The target is a YCII-related domain-containing protein from Actinomycetes.

Target sequence: MQYSLLLHAPEPGDADVSPEQMASFQTAFDLYAKSLESAGVLVAVDILQPSSASTTVTLRDGNPRVQDGPFAASREQLAGSFVVDVPDLDAAIAWAEKNPGAQYGVIEIRPSAIVYRGGEWITTR

Starting minibinder: MSEADKILKPIPDPEKFSKMAALILFSIIILTEDQKLLDELKDKFLKLYEENKDKASDKAKEYFKIILKYLEDGEDWKKVAKELKNN

The two are predicted to dock like this:
């Protein structure tokens, strides 16, 4: 089954994170992604820019609206996603516990309902 | 500079060994599968503790001791992670 591990985290200011700490975060997430790949369960990893870099687009009453910033103002914001293909939820939980973001944020585990791949819609059950 | 030296670089400066630094370092340690690298990390981490314990803050020393429960004593990594988060 395919699961998205969605990292939600507080966004520190630039003065709160040293270059050495940033390098440590990068090392930790690199090792995590490589561990998933080595186990044969990695589908995708996407680490996002801060929410300040977001753009929100809606179409309301036939009128498109393009707005700077995230969908909702919040202290905790989506920081990245790790898509894994594992046997069950227990396996997904075990991987989420090892995610470096579990230490300072929240990992939301969401199973895929359907996936578009190679021009086809595929059920991941 | 060895890979272990790069991983441990934030620790030699006591001002940089915060709770967040300890949590991220511990994440790196538990995710390290290369036994040679892990053995080198253990040895260098202990050396850094011994060299810095007289200069380090009480909190920094506490983080060192908690991580050593995993590295030297073989304590369960989930218990160690929980202890780090609660301090």
């Amino acid at each position: 089954m395919q699961y998205s591990l969605l990292l939600h985290a507080p966004e520190p200011g630039d003065a709160d994170v040293s270059p050495e700490q940033m390098a440590s975060f990068q090392t930790a997430f690199d090792l995590y992604a490589k561990s998933l790949e080595s186990a044969g369960v990695l589908v995708a990893v996407d680490i996002l820019q801060p929410s300040s870099a977001s753009t929100t687009v809606t179409l309301r009453d036939g009128n498109p609206r393009v707005q700077d910033g995230p969908f909702a103002a919040s202290r905790e914001q989506l920081a990245g996603s790790f898509v894994v293909d594992v046997p069950d939820l227990d396996a997904a939980i075990a991987w989420a516990e090892k995610n470096p973001g579990a230490q300072y944020g929240v990992i939301e585990i969401r199973p895929s309902a359907i996936v578009y791949r190679g021009g086809e819609w595929i059920t991941t059950r | 500079m060895s890979e272990a030296d790069k991983i441990l670089k934030p620790i030699p400066d006591p001002e940089k060994f915060s709770k967040m630094a300890a949590l991220i370092l511990f994440s790196i340690i538990i995710l390290t599968e290369d036994q040679k690298l892990l053995d080198e990390l253990k040895d260098k981490f202990l050396k850094l503790y011994e060299e810095n314990k007289d200069k380090a803050s009480d909190k920094a020393k506490e983080y060192f001791k908690i991580i050593l429960k995993y590295l030297e004593d073989g304590e369960d990594w989930k218990k160690v992670a929980k202890e780090l988060k609660n301090n």

All structures and binding changes here come from a computational model, and none is measured.

Q: Which way does Ile24Gly + Glu33Gln + Lys85Arg in the binder shift predicted affinity?

A: Upward. On binder helix 2, Ile24 rests against target Ser24, Phe25 and Tyr104, whereas glycine only skims the surface. Losing that bulk may let the helix settle, since binder Pro12 and Met20 now reach target Glu20 and Gln21. On helix 5, Arg85 keeps lysine's packing against target Gln103 and adds a hydrogen bond, while loop residue 33 still grazes target Ser35. No substitution can be credited alone, and all three enter the parent sequence, the basis for the next round.

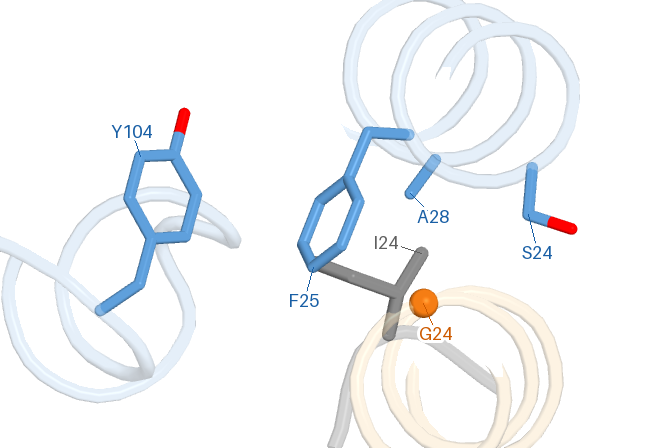
Ile24Gly, with the old side chain gray, the new residue orange, and target Ser24, Phe25, Ala28 and Tyr104 blue. The close-ups each come from a single predicted structure, whose polar contacts are dashed; the discussion ignores those that don't recur across predictions.

Q: After Pro10Ser + Leu25Phe + Arg85Asn, does predicted binding go down?

A: Yes, it does, so the parent sequence stays. Binder loop residue 10 shifts from target Glu20 to Ser24, and residue 25 on helix 2 loses its faint contact. Asn85 still hydrogen-bonds to target Gln103 but no longer lies against it, perhaps being too short.

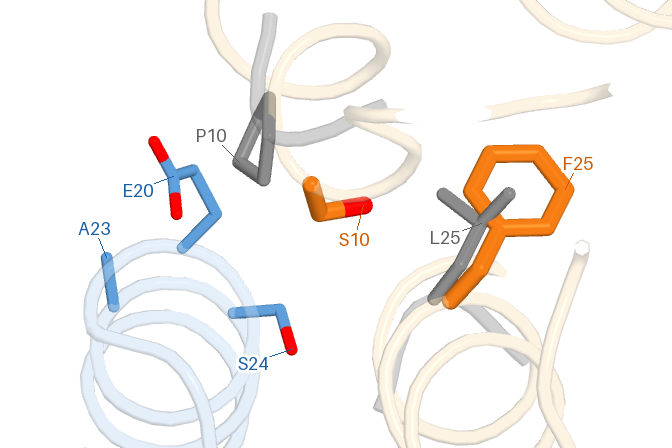
Pro10Ser + Leu25Phe beside target Glu20, Ala23 and Ser24.

Q: Is it true that Lys78Asn + Arg85Thr leaves binding unaffected?

A: No, predicted binding drops steeply. In the parent sequence, these helix 5 residues form a salt bridge to target Glu97 and a hydrogen bond to target Gln103. Short, neutral replacements plausibly lack the charge and reach, though the variant cannot be placed reliably.

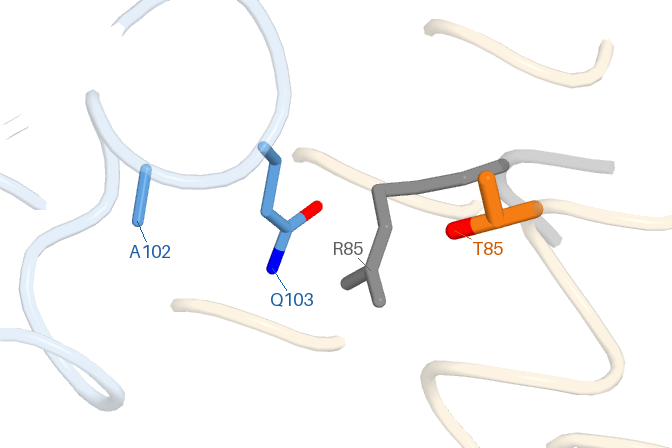
Arg85Thr with target Ala102 and Gln103.

Q: If Pro10Ser + Leu31Tyr + Ala81Gln is the only difference from the parent sequence, does binding remain the same?

A: No, it is expected to decrease greatly. Binder Leu31, on helix 2, normally nestles among target Ala28, Leu31, Tyr32 and Pro100, where tyrosine may be too large. With no dependable structure, the changes at binder Pro10 and Ala81, near target Glu20 and Gln103 respectively, remain suspects too.

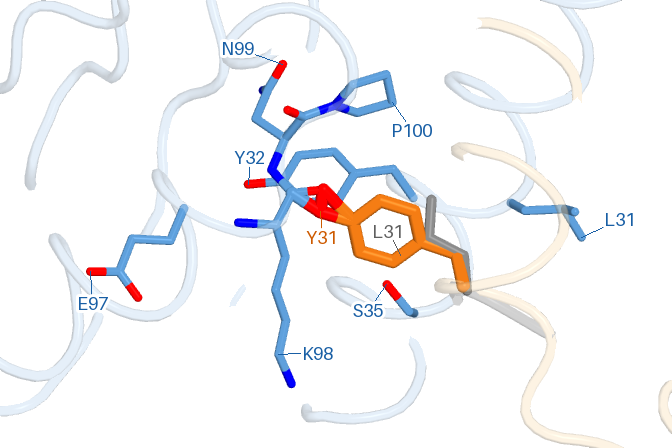
Leu31Tyr among target residues including Leu31, Tyr32 and Pro100.

Q: True or false: Met20Asp + Leu25Val weakens predicted binding.

A: True, and severely. Binder Met20, on helix 2, lies against target Gln21, Phe25 and Tyr104, while binder Leu25 hardly meets the target. The variant's placement is uncertain, but burying aspartate's charge beside two aromatic rings is the likelier cost.

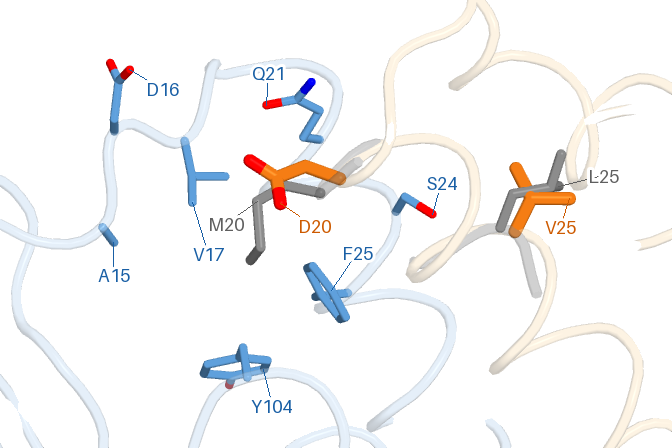
Met20Asp + Leu25Val near target Gln21, Ser24, Phe25 and Tyr104.

Q: Does Ile28Asn + Leu31Lys leave binding intact?

A: No, computed binding is badly impaired. Binder Ile28 covers target Ser24, Thr27, Ala28 and Leu31, and binder Leu31 continues this hydrophobic stripe one turn along. An amide and a charge probably suit that patch poorly, and no convincing complex emerges.

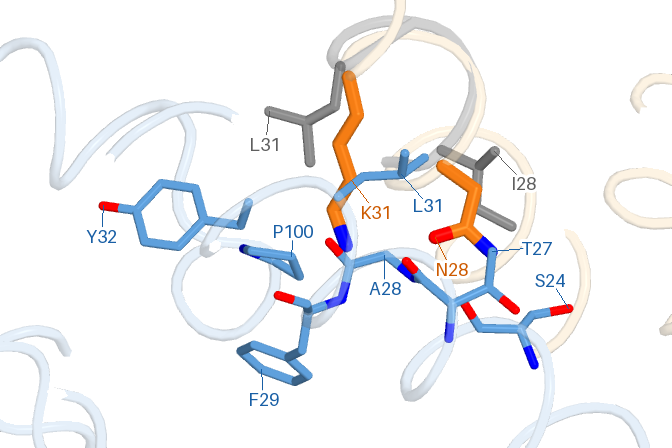
Ile28Asn + Leu31Lys, laid onto the parent sequence's pose, near target Thr27, Ala28, Leu31, Tyr32 and Pro100.

Q: In which direction does Ala21Arg + Leu23Asn + Gln33Glu move affinity?

A: Far downward, the model predicts. On helix 2, Arg21 gains a hydrogen bond to target Ser18 and packing against Gln21, but Asn23 only brushes target Gln103, which leucine covered. Binder Arg85 also lets go of Gln103, although binder Ser27 now bonds to it. Binder Pro12 leaves target Glu20, and residue 33 stays peripheral. Lost packing seems to outweigh the new hydrogen bonds.

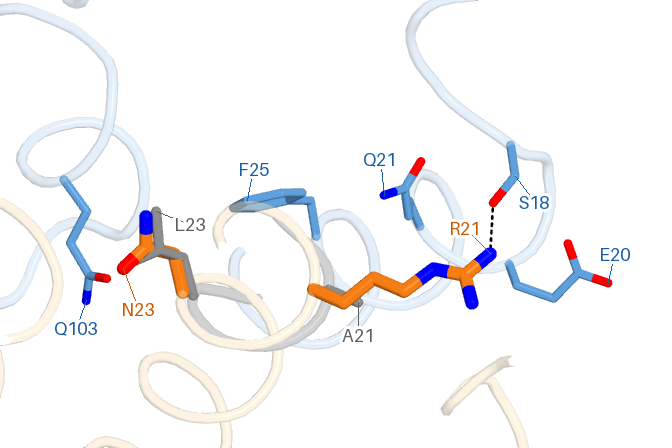
Ala21Arg + Leu23Asn with target Ser18, Gln21, Phe25 and Gln103.

Q: Does predicted binding fall after Met20Lys + Leu31His?

A: Yes, a long way. Binder helix 2 gives up two hydrophobic side chains, one facing target Phe25 and Tyr104, the other target Tyr32 and Pro100. Polar replacements are presumably costly to bury, but there is no trustworthy structure to inspect.

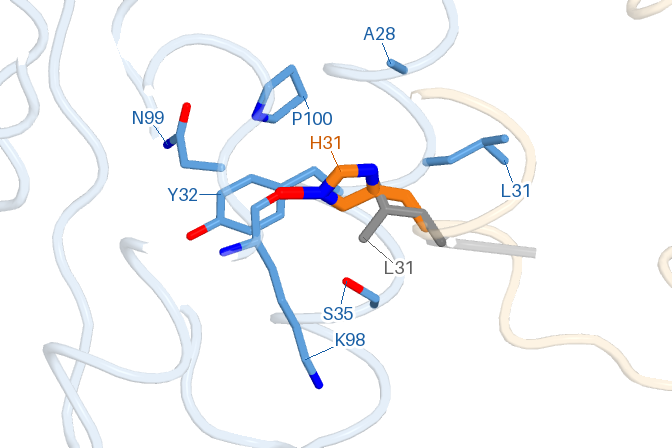
Leu31His amid target Ala28, Leu31, Tyr32 and Pro100.

Q: Is binding indifferent to Pro12Ala + Ala21Arg + Leu23Glu?

A: No, a large drop is predicted. In the parent sequence, these binder positions meet target Glu20, Gln21 and Gln103 respectively. The variant has no settled placement. As in round 7, a polar residue 23 may spoil packing, but both rounds also carry Arg21, so the causes cannot be separated.

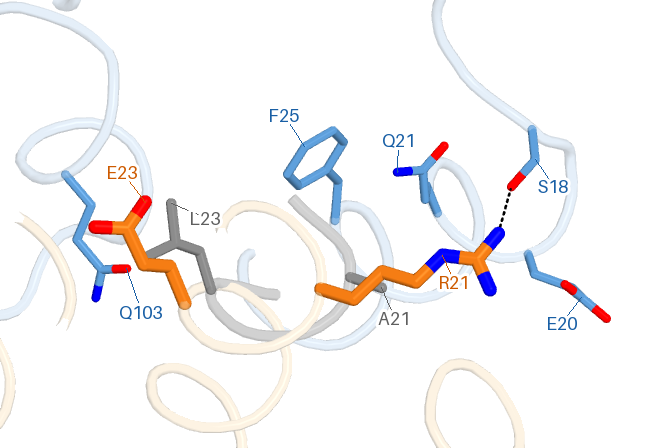
Ala21Arg + Leu23Glu beside target Glu20, Gln21, Phe25 and Gln103.

Q: With only Ala21Asn + Lys78Leu + Ala81Ile changed, does binding stay the same?

A: No, modelled binding decreases. On helix 5, Ile81 makes fuller contact with target Gln103, but Arg85 loses its hydrogen bond there, and Leu78 cannot form the salt bridge to target Glu97. Binder residue 21 remains marginal. The added packing apparently fails to repay the polar losses.

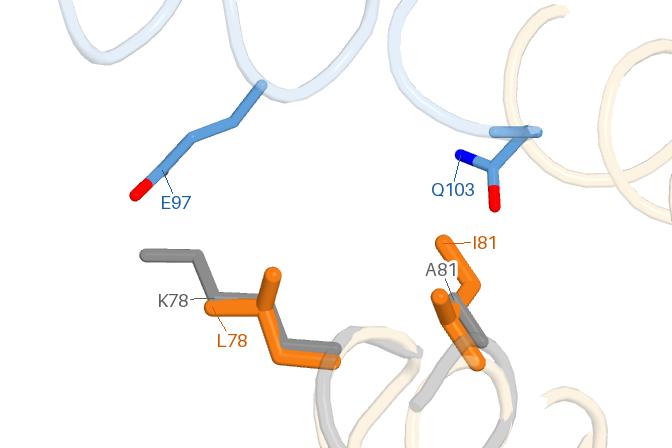
Lys78Leu + Ala81Ile facing target Glu97 and Gln103.

Q: True or false: Pro12Glu + Met20Lys + Ser27Asn makes a weaker binder.

A: True, it is predicted to be much weaker. Binder Lys20 abandons target Phe25 and Tyr104 to hydrogen-bond with the backbone of target Asp16, again suggesting that those rings need a nonpolar partner. Binder Glu12 loses hold of target Glu20, possibly through repulsion. On helix 2, Asn27 adds a hydrogen bond to target Gln103, while binder Arg85 loses its packing there.

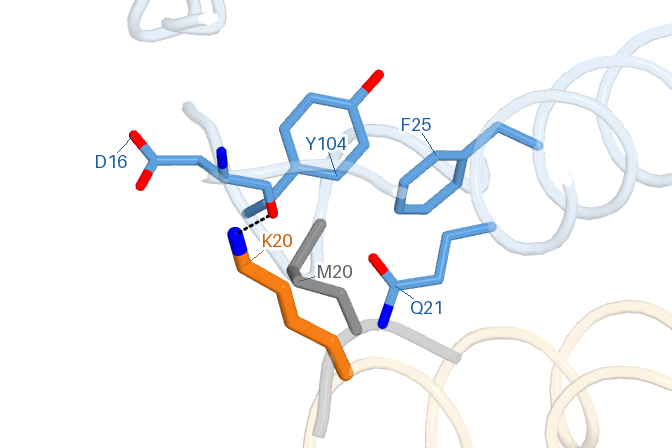
Met20Lys with target Asp16, Gln21, Phe25 and Tyr104.

Q: Does binding hold up under Pro10Leu + Gln33Trp + Lys78Gln?

A: No, it weakens in the prediction. Binder Leu10 finds target Ala23, Ser24 and Thr27, but Trp33 finds no lasting partner and Gln78 forfeits the salt bridge. Binder Met20 and Leu31 also lose target Gln21 and Pro100 respectively. The missing charge at 78 is a plausible contributor, as in rounds 3 and 10.

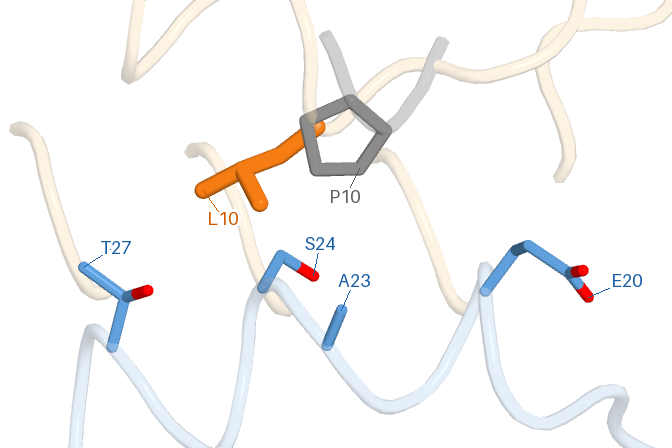
Pro10Leu alongside target Glu20, Ala23, Ser24 and Thr27.

Q: Where does Ser18Leu + Leu23Asn send affinity?

A: Sharply downward, by the model's estimate. Binder Ser18, in a loop, hydrogen-bonds to target Gln21, which leucine's side chain cannot do. Binder position 23, beside target Gln103, again turns polar, this time without Arg21. Either loss could matter, and the complex is too uncertain to tell.

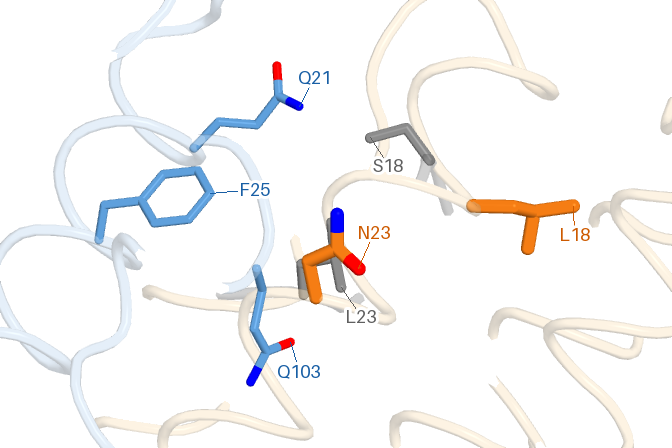
Ser18Leu + Leu23Asn near target Gln21, Phe25 and Gln103.

Q: Is it true that Leu25Gln + Ser27Ile + Ile28Lys has no effect on binding?

A: No, predicted binding falls heavily. Binder Ile27 extends its packing from target Pro100 to Gln103, while Gln25 makes no stable contact. Binder Lys28 hydrogen-bonds to target Ser24 but brings a charge beside target Ala28 and Leu31, a likely penalty. Binder Pro10 and Met20 also slip off target Glu20 and Gln21.

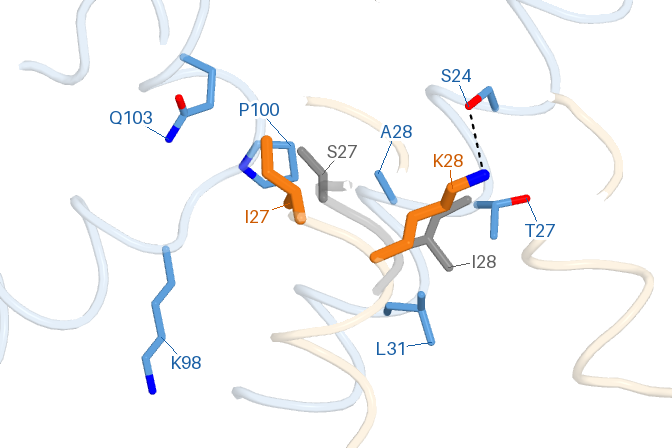
Ser27Ile + Ile28Lys with target Ser24, Ala28, Leu31, Pro100 and Gln103.

Q: If Pro12Ala + Leu23Phe is the only change, does binding remain level?

A: No, it is predicted to increase, and both substitutions join the parent sequence. Binder Phe23 keeps leucine's contact with target Gln103 and also reaches Phe25 and Tyr104. Binder Lys78 adds packing against target Glu97, while Ala12 and Met20 lose target Glu20 and Gln21. Aromatic packing is the probable source of the gain, though Phe23 is not tested alone.

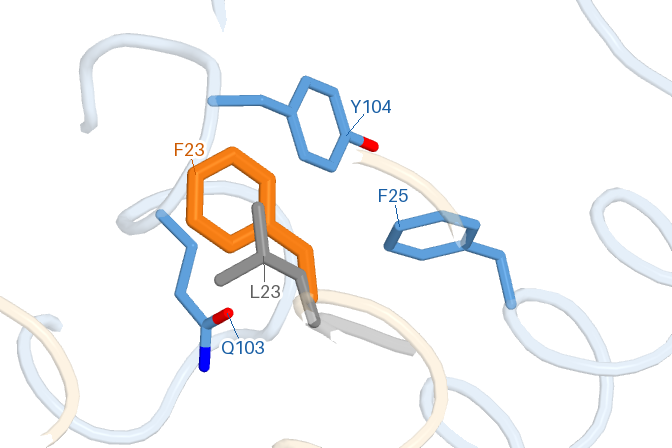
Leu23Phe beside target Phe25, Gln103 and Tyr104.

Q: True or false: Ile28Leu + Lys78Val + Arg85Lys weakens predicted binding.

A: True, by a wide margin. Binder Val78 cannot pair with target Glu97, Leu28 reshapes the side chain facing target Ala28, and Lys85 restores the starting residue beside target Gln103. Losing the salt bridge fits earlier rounds, but no reliable structure confirms the cause.

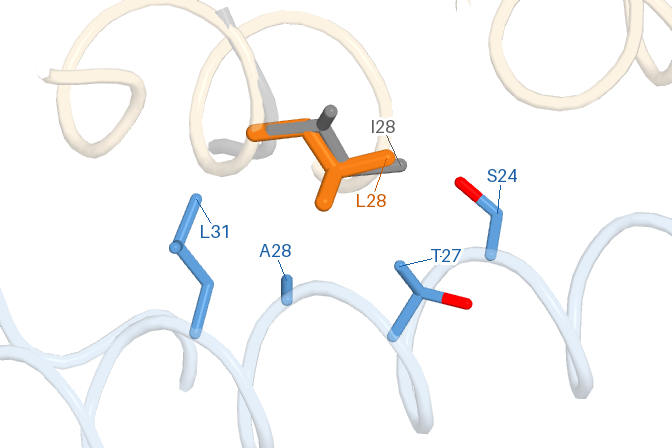
Ile28Leu against target Ser24, Thr27, Ala28 and Leu31.

The best design comes from round 15 and carries Pro12Ala + Leu23Phe + Ile24Gly + Glu33Gln + Lys85Arg. Its interface is confidently modelled, and it is predicted to bind far better than the start.

Final sequence: MSEADKILKPIADPEKFSKMAAFGLFSIIILTQDQKLLDELKDKFLKLYEENKDKASDKAKEYFKIILKYLEDGEDWKKVAKELRNN

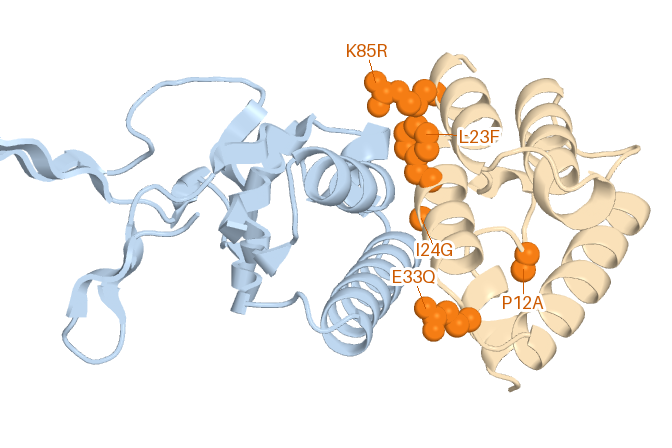
The final complex, with the target pale blue, the binder pale orange and side chains that differ from the start as orange spheres.

The predictions favor a largely hydrophobic face on binder helix 2: Met20 and Phe23 against target Phe25 and Tyr104, a tiny residue at 24, and Ile28 and Leu31 along the patch formed by target Ala28, Leu31, Tyr32 and Pro100. Around it, they favor long, positive side chains on binder helix 5, Lys78 for target Glu97 and Arg85 for target Gln103. The best design also keeps binder Ser18 bonded to target Gln21, and the untested Trp77 against target Glu97 and Lys98.

Because substitutions always come in groups, each preference is an inference. Still, the predictions argue against polar or charged residues at binder positions 20, 23, 28 and 31, against removing the charge at 78, and against trading nonpolar packing for an extra hydrogen bond.